Our target is a MarR family transcriptional regulator from Burkholderiales. The site we are looking at is mostly helical, with a stretch of leucine, alanine, tyrosine and valine side chains alongside a cluster of arginines.

Here is the target sequence: MTDLHRWRHPAVLDDMFLYHLARLQAAAGSRVVRLCEGRYGITRREWRMLCLLAEAGQLQPSQLAEQAQLDRTRTSRAVTALLAKGLVWKESQVGDARRALLRLSDTGRALHAELFPQVQAINRELMDAVPEPELQAMASAFARIRARARELEASSPPPKAPRNRKRTAST

And here is the starting design, a 72-residue minibinder: SGNDWIEIFNILEDIFKELNARKMSLEDARREARRMYYEATKGDPELAGFLTDKHLDTLIEDYYYMYAGGKR

The two are predicted to dock like this:
Amino acid sequence: MTDLHRWRHPAVLDDMFLYHLARLQAAAGSRVVRLCEGRYGITRREWRMLCLLAEAGQLQPSQLAEQAQLDRTRTSRAVTALLAKGLVWKESQVGDARRALLRLSDTGRALHAELFPQVQAINRELMDAVPEPELQAMASAFARIRARARELEASSPPPKAPRNRKRTAST
Amino acid sequence: SGNDWIEIFNILEDIFKELNARKMSLEDARREARRMYYEATKGDPELAGFLTDKHLDTLIEDYYYMYAGGKR
Repeated sequence: MTDLHRWRHPAVLDDMFLYHLARLQAAAGSRVVRLCEGRYGITRREWRMLCLLAEAGQLQPSQLAEQAQLDRTRTSRAVTALLAKGLVWKESQVGDARRALLRLSDTGRALHAELFPQVQAINRELMDAVPEPELQAMASAFARIRARARELEASSPPPKAPRNRKRTAST
Repeated sequence: SGNDWIEIFNILEDIFKELNARKMSLEDARREARRMYYEATKGDPELAGFLTDKHLDTLIEDYYYMYAGGKR
């Protein structure tokens, strides 16, 4: 096949791979947003943090921020909201309150256990649009693109201007 | 850079968390979200100029319908 995909030869902004992904995540994300906010009274950002804590068991606030790809201010606000909702709690480490560990409360664990299968079902319905061989090929392609992005980032000159908002690792 | 997209998504989530509670029309939400976006990015000219006005409007509309339940 000699045809080159529009993502290799973009004609419009929607052909730009990253912009296309931005549009896709917005289109695909609405059911999870409504489920989180409408039934459980949490934001999707808060849901992401609950998932990360469930997976890790416990995290320092800085580790949670890094894994959630959020700055410290946004992380602090979301953690405060989760504490106020009783879904997480903070355990002090000896000698430094800023090194406190965050983990799910019993209520947060129960919420996560109830919500996660519903989010899984939404995800499964979305993925049902894609035959298994295509899904496997897509996963492989994303891994290659992520690795290439890391290569290109490693070879780029550092930014010249002061920037302190970036928390994202390249893929 | 993929870092700029992540910050744009974080800003749009902040905006629509606030605007969704106000039950606005698309036209009013577009006006307010654009204003809030430029206020959030004014201290970083590279980020503020990353999207054209038309591309920002498209993403704002996507986020509006993501929170409003898909009415189009």

The binder meets the target with two of its helices. Helix 1 runs past the target's L18, Y19 and A22 and its arginines R44, R45 and R74, while helix 4 lies along the target from L13 to E37. Each mutant is made from the current lead, meaning the best design so far, and compared with it. All the structures and binding changes we discuss are computed predictions, not experimental observations.

## Mutant 1: E7M + D14N

We begin with E7M + D14N, which is predicted to be very harmful. In the starting design, binder E7 forms a salt bridge with target R74, and binder D14 with target R45 and R74. The substitutions remove both charges from helix 1, and the mutant can no longer be placed reliably on the target. Neutral side chains are probably poor partners for these arginines, though we cannot say which loss matters more.

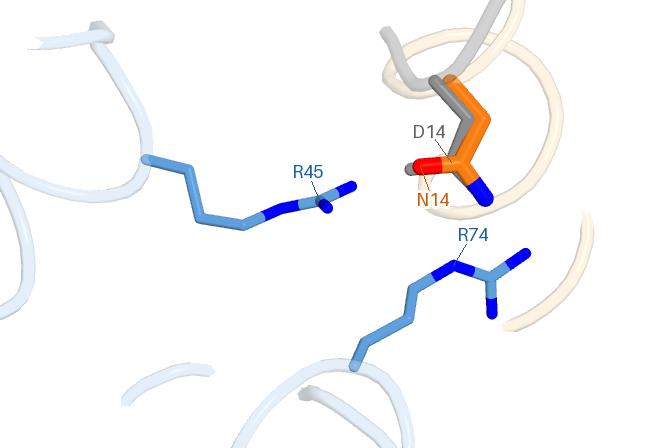
D14N is laid onto the earlier pose, with the old side chain in gray, the new one in orange, and target R45 and R74 in blue. Each close-up shows one of several predicted models, with close polar atoms joined by dashes; some don't hold up in repeat predictions, and the text doesn't count them.

## Mutant 2: E7K + E46K

Back on the starting design, E7K + E46K is predicted to be harmful. Binder position 46, in helix 3, makes no lasting contact either way. Binder E7 sits near the target's acidic D71, so you might expect lysine to fit. But K7 finds no steady partner, and the bridge to target R74 is gone. That attraction seems to outweigh the nearby repulsion.

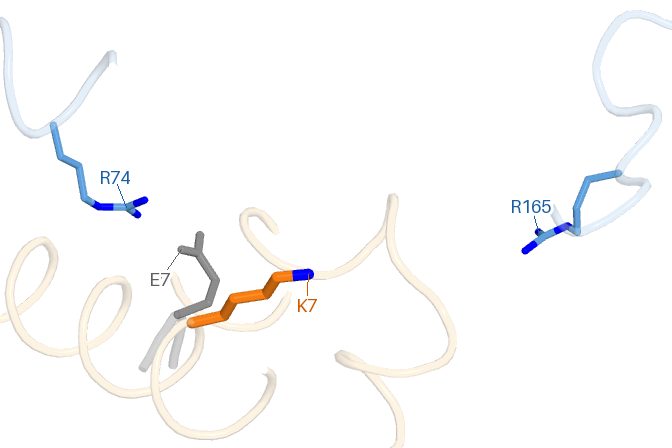
E7K is shown with target R74 and R165.

## Mutant 3: D44N + H55N

D44N + H55N is predicted to be harmless, leaving binding about the same. Binder position 44 is in a loop and does not engage the target. On helix 4, N55 keeps the histidine's contact with target L13, rests against target Y19, and adds hydrogen bonds to target D14 and Y19. Why no gain? Perhaps the new bonds only repay the cost of taking polar groups out of water. We keep the starting design.

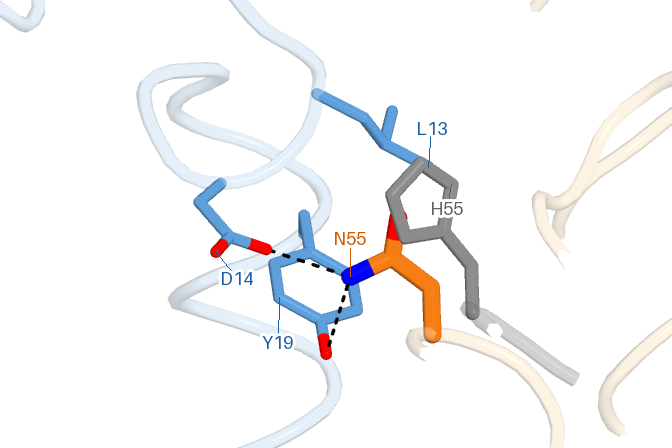
H55N appears beside target L13, D14 and Y19.

## Mutant 4: E13K + Y65F

For E13K + Y65F, the predicted effect is severely harmful. Binder E13, in helix 1, pairs with target R44, R45 and R48, whereas binder Y65, in helix 4, only grazes target R34. With both changed, no dependable binding arrangement emerges. The likelier cause is the positive lysine among positive arginines, although the loss of the tyrosine's hydroxyl is not tested separately.

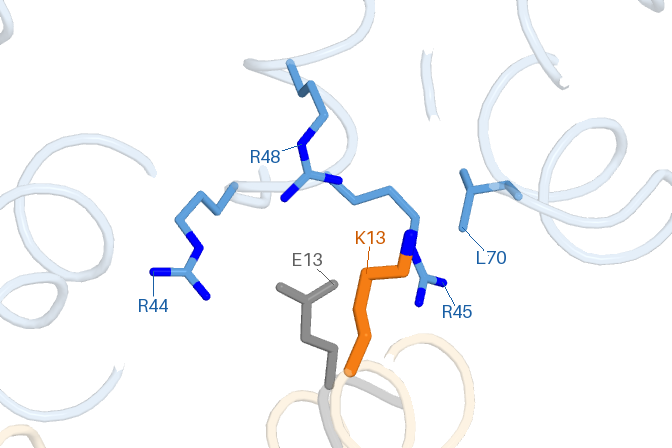
E13K is overlaid on the earlier pose, with target R44, R45, R48 and L70.

## Mutant 5: N3L + W5I

Next comes N3L + W5I, predicted to be harmful. Both are near the start of helix 1, where position 3 has no stable contact before or after. Binder W5 lies against target L18, Y19 and A22, while I5 just brushes L18 and A22. Elsewhere, binder H55 gains a backbone hydrogen bond to target Y19, but binder Y63 loses its bond to target Q25. Isoleucine is hydrophobic too, yet it seems too small to cover this patch.

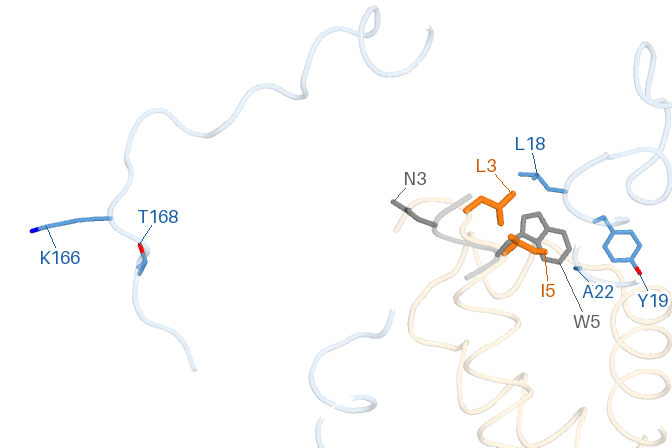
W5I and N3L are drawn with target L18, Y19, A22, K166 and T168.

## Mutant 6: F9P + R22P

F9P + R22P is predicted to be helpful, and it becomes the current lead. Binder F9, in helix 1, gives up its contact with target A22, and neither P9 nor the loop residue P22 holds on to the target. The binder shifts: its Y65 gains a backbone hydrogen bond to target R34, while its I6 and N10 let go of target Q69.

These contacts do not readily explain the gain. Proline restricts the backbone and usually disturbs a helix, so one or both prolines may act by changing how the binder sits.

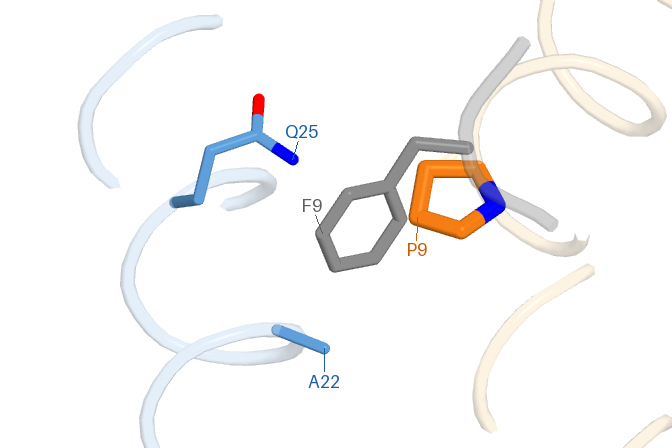
F9P is shown near target A22 and Q25.

## Mutant 7: E7M + L59F

With both prolines carried forward, E7M + L59F is predicted to be harmful. On helix 4, F59 keeps the leucine's contacts with target Y19 and R23 and also reaches A22. But binder M7 only skims target R74, where glutamate makes a salt bridge, and binder Y65 loses its bond to target R34. The missing charge is a plausible cause, in line with our earlier changes at position 7, though the larger ring may contribute.

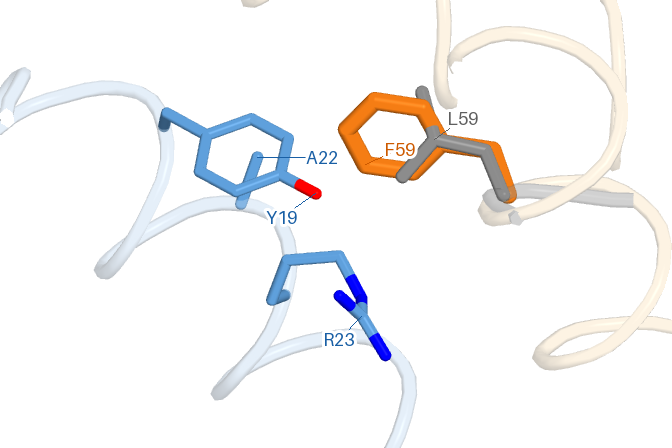
L59F appears with target Y19, A22 and R23.

## Mutant 8: L26E + E61K

The pair L26E + E61K comes out as harmful in the prediction. Neither binder position, 26 in helix 2 or 61 in helix 4, has a steady target contact before or after. Still, the binder moves, breaking the salt bridge from its E13 to target R44 and the bond from its Y65 to target R34. The effect appears indirect, and the contacts do not reveal its cause.

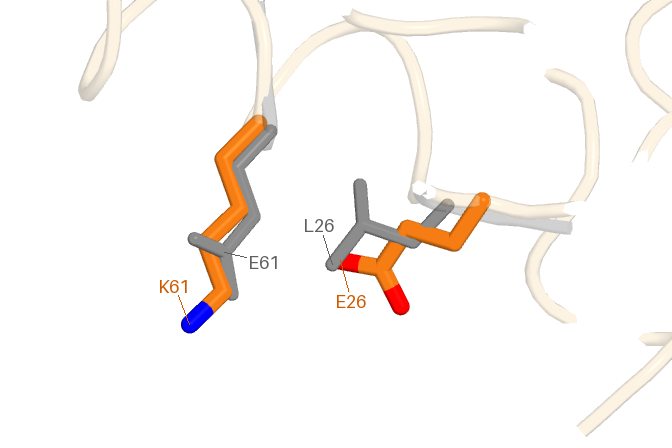
L26E and E61K are shown, with no target residue close enough to draw.

## Mutant 9: I11E + H55V

What about I11E + H55V? It is predicted to be harmful. On helix 1, E11 turns a faint contact with target R74 into a salt bridge, and on helix 4, V55 still touches target L13 and Y19. However, the binder repositions, so that its E13 loses target R44 and its Y65 loses target R34. A new salt bridge may be a poor trade when established contacts go at the same time.

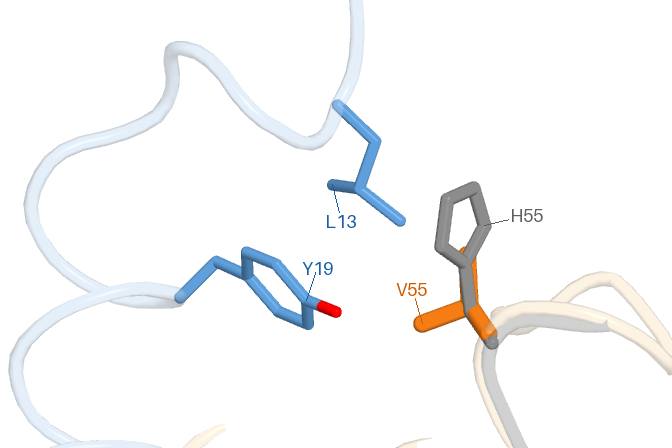
H55V is drawn beside target L13 and Y19.

## Mutant 10: T58S + M66E

T58S + M66E is predicted to be strongly harmful. Both sit on helix 4, where T58 leans on target R23, and M66 lies across target A26, S30 and V33 and makes a backbone hydrogen bond to R34. The mutant has no convincing fit to the target. Pressing a charged glutamate against that largely nonpolar surface is probably costly, and serine's missing methyl group may add to the loss.

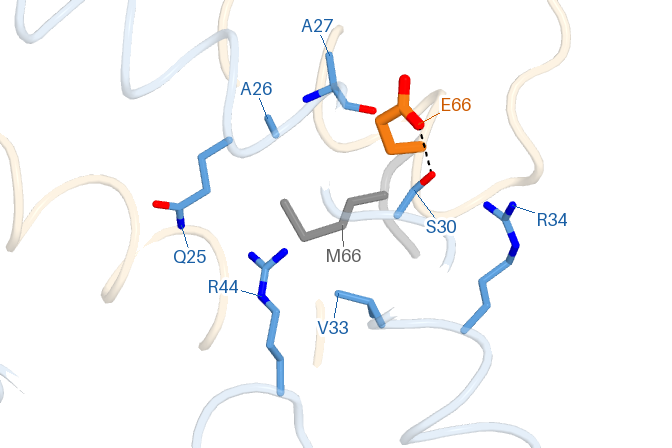
M66E is shown with target Q25, A26, A27, S30, V33, R34 and R44.

## Mutant 11: H55Q + M66E

With H55Q + M66E, the prediction is again very harmful. In the current lead, binder H55 rests on target L13 and Y19, and binder M66 covers the patch around target V33. After the substitutions, the binder's placement is uncertain. Since M66E is shared with the previous mutant, and position 55 tolerates an amide in mutant 3, suspicion falls on the glutamate, although we never see it alone.

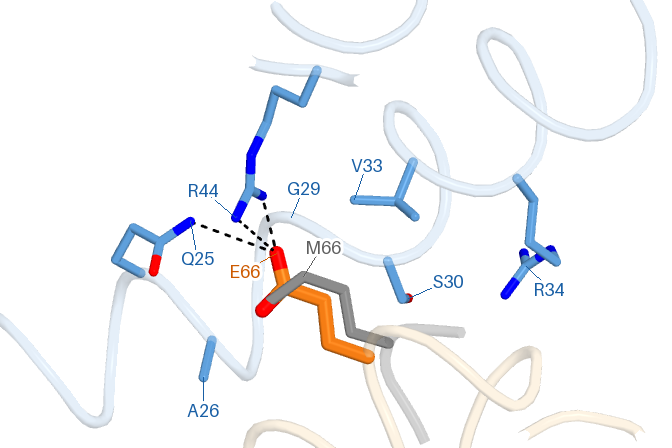
M66E appears with target Q25, A26, G29, S30, V33, R34 and R44.

## Mutant 12: E7R + E13K

The double charge reversal E7R + E13K is predicted to be highly harmful. Binder E7 normally bridges to target R74, and binder E13 to target R44 and R45. Now both positions are positive, and no trustworthy complex results. Repulsion between helix 1 and the target's arginines is the natural reading, and it agrees with mutants 2 and 4.

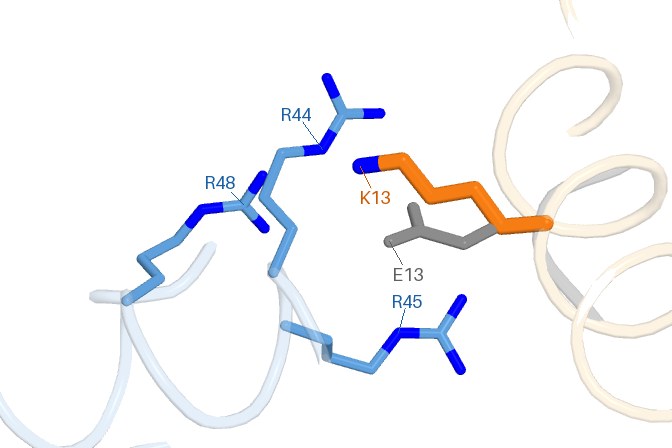
E13K is laid onto the earlier pose, with target R44, R45 and R48.

## Mutant 13: L59Y + Y67Q

Turning to helix 4, we find L59Y + Y67Q predicted to be very harmful. In the current lead, binder L59 nestles against target Y19 and R23, and binder Y67 against target V33 and E37. The mutant's position is too uncertain for us to read new contacts. Tyrosine may be too bulky at 59, glutamine may lack the broad surface needed at 67, or both.

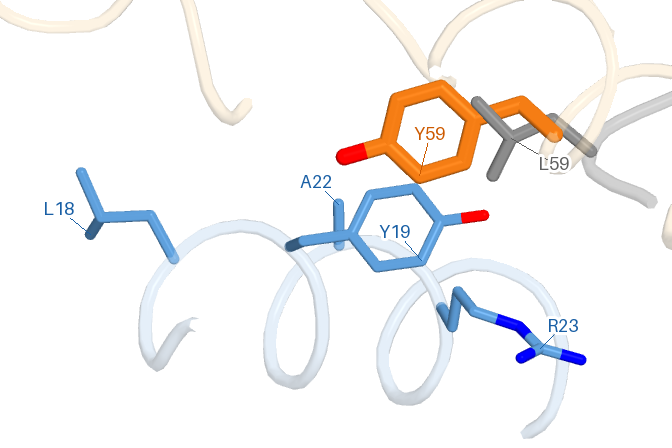
L59Y is drawn with target L18, Y19, A22 and R23.

## Mutant 14: N10R + M66V

A strongly harmful effect is predicted for N10R + M66V. Binder N10, in helix 1, makes a backbone hydrogen bond to target R45 and lies against target R74, so an arginine there would face like charges. On helix 4, valine is nonpolar but may be too short to span target A26, S30 and V33 as methionine does. No well-defined complex emerges, and either substitution could be responsible.

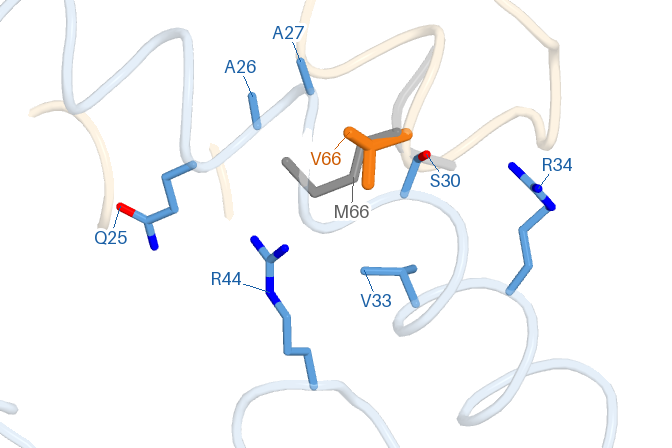
M66V is shown with target Q25, A26, A27, S30, V33, R34 and R44.

## Mutant 15: D4F + K17E

D4F + K17E is predicted to be very helpful, and both substitutions join the prolines in the current lead. On helix 1, E17 keeps the lysine's contact with target T43 and adds a salt bridge to target R45. As the binder shifts, its N10 gains a further hydrogen bond to R45, and its W5 leaves target A22.

Binder D4, which pairs with target R165 in the starting design, has no steady partner by this stage, and neither does F4. That points to the acid beside R45 as the likely source of the gain, though the two changes are not separated.

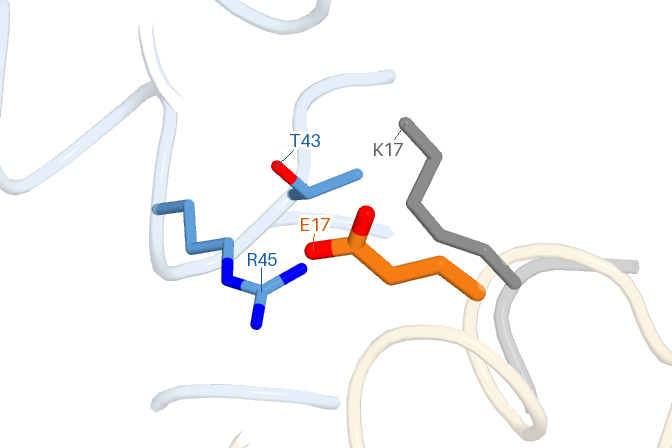
K17E appears beside target T43 and R45.

## Mutant 16: L59F + D62N

Against this new lead, L59F + D62N is predicted to be severely harmful. On helix 4, F59 keeps target Y19 and adds A22. Binder D62, however, has a salt bridge to target R23 and rests on A26, and the neutral N62 hardly reaches either. Further along, binder Y63 loses its hydrogen bond to target Q25, and binder Y65 and M66 lose theirs to target R34. The aspartate may anchor this helix, but L59F also appears in mutant 7 and could share the blame.

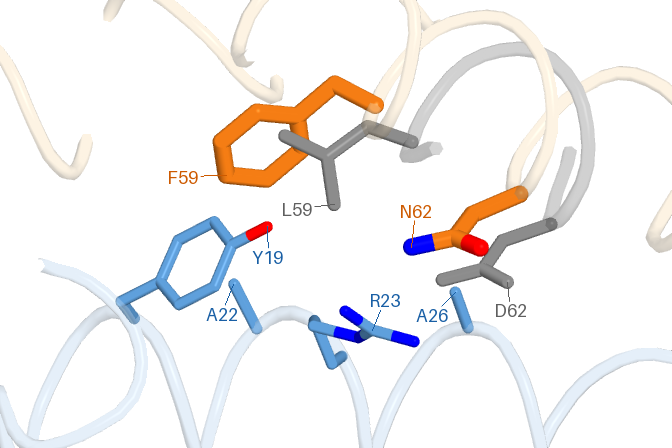
L59F and D62N are drawn with target Y19, A22, R23 and A26.

## Mutant 17: N10Y + L59V

For N10Y + L59V, the outcome is predicted to be very harmful. Binder Y10 keeps the backbone hydrogen bond to target R45, touches target L70 and R74, and bonds to the backbone of target Q69. It lacks asparagine's additional bond to R45, though. The shorter binder V59 scarcely meets target Y19, and helix 4 loses its backbone bonds to target R34. Tyrosine's new contacts apparently cannot offset the losses on both helices.

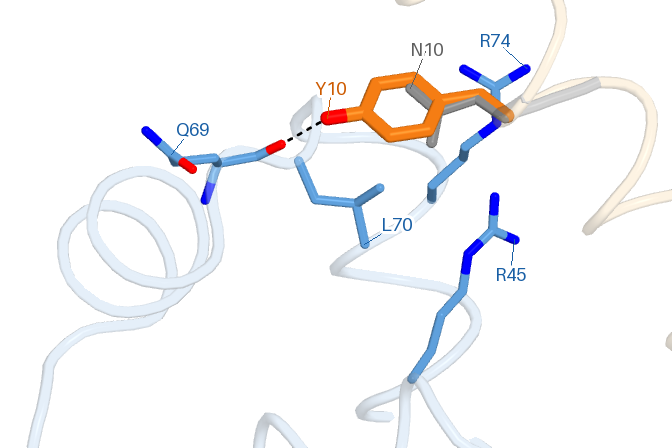
N10Y is shown with target R45, Q69, L70 and R74.

## Mutant 18: N10Y + E17R

N10Y + E17R is predicted to be highly harmful. Here binder Y10 lies against target R44, R45 and L70, with no hydrogen bond to R45. Binder R17 still touches target T43, but its salt bridge goes to target E37 instead of R45. The binder shifts, and its H55 loses a hydrogen bond to target D14 while its L59 leaves target Y19. Both substitutions remove polar links to R45, which suggests that a bridge elsewhere is no replacement.

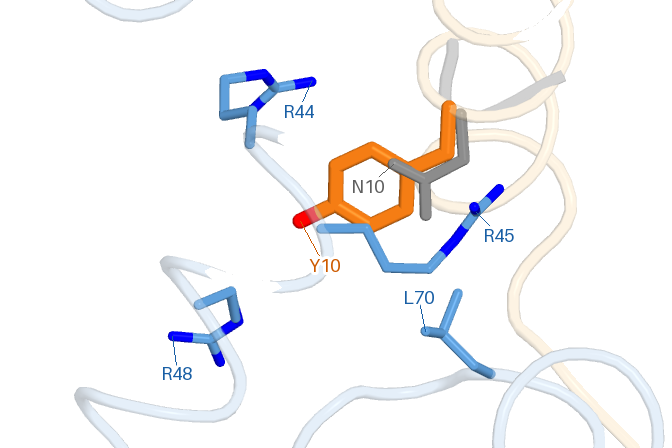
N10Y is shown with the old binder laid onto the new pose, beside target R44, R45, R48 and L70.

## What this target wants

Our best design overall is mutant 15, which carries D4F + F9P + K17E + R22P and is predicted to bind far better than the start, with a confidently modelled interface.

Here is its sequence: SGNFWIEIPNILEDIFEELNAPKMSLEDARREARRMYYEATKGDPELAGFLTDKHLDTLIEDYYYMYAGGKR

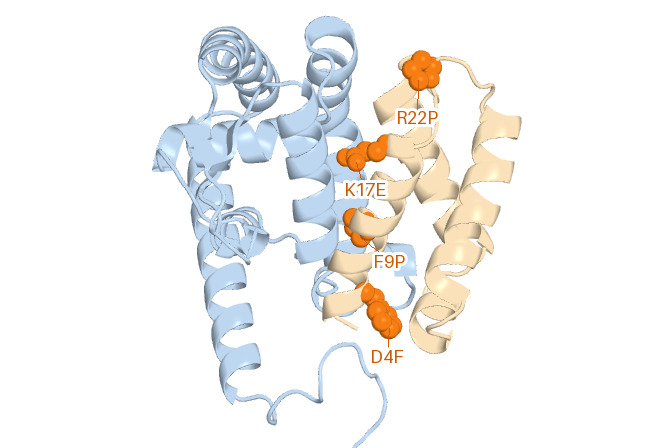
The whole final complex has the target in pale blue, the binder in pale orange, and the side chains that differ from the start as orange spheres.

So what do the predictions favor? On binder helix 1, they favor acids facing the target's arginines: E7 for R74, E13 for R44, D14 for R45 and R74, and E17 for R45. Among these acids, the small, polar N10 hydrogen-bonds to target R45, while the large ring of binder W5 covers target L13, L18 and Y19.

On helix 4, they favor a close fit. Binder L59 suits target Y19, the long, nonpolar M66 spans target A26, S30 and V33, and the aromatic Y67 lies on target V33 and E37. Binder T58 and the acidic D62 meet target R23, and binder Y63 hydrogen-bonds to target Q25. Binder position 55 appears to accept histidine or asparagine.

Because the substitutions come in pairs, each of these preferences is an inference. Taken together, the predictions argue against neutralizing or reversing the binder's interface acids, putting a charge at 66, shrinking 5, enlarging 10, or changing the size of 59. They favor keeping the nonpolar surface covered and giving the target's arginines, especially R45, acidic and hydrogen-bonding partners.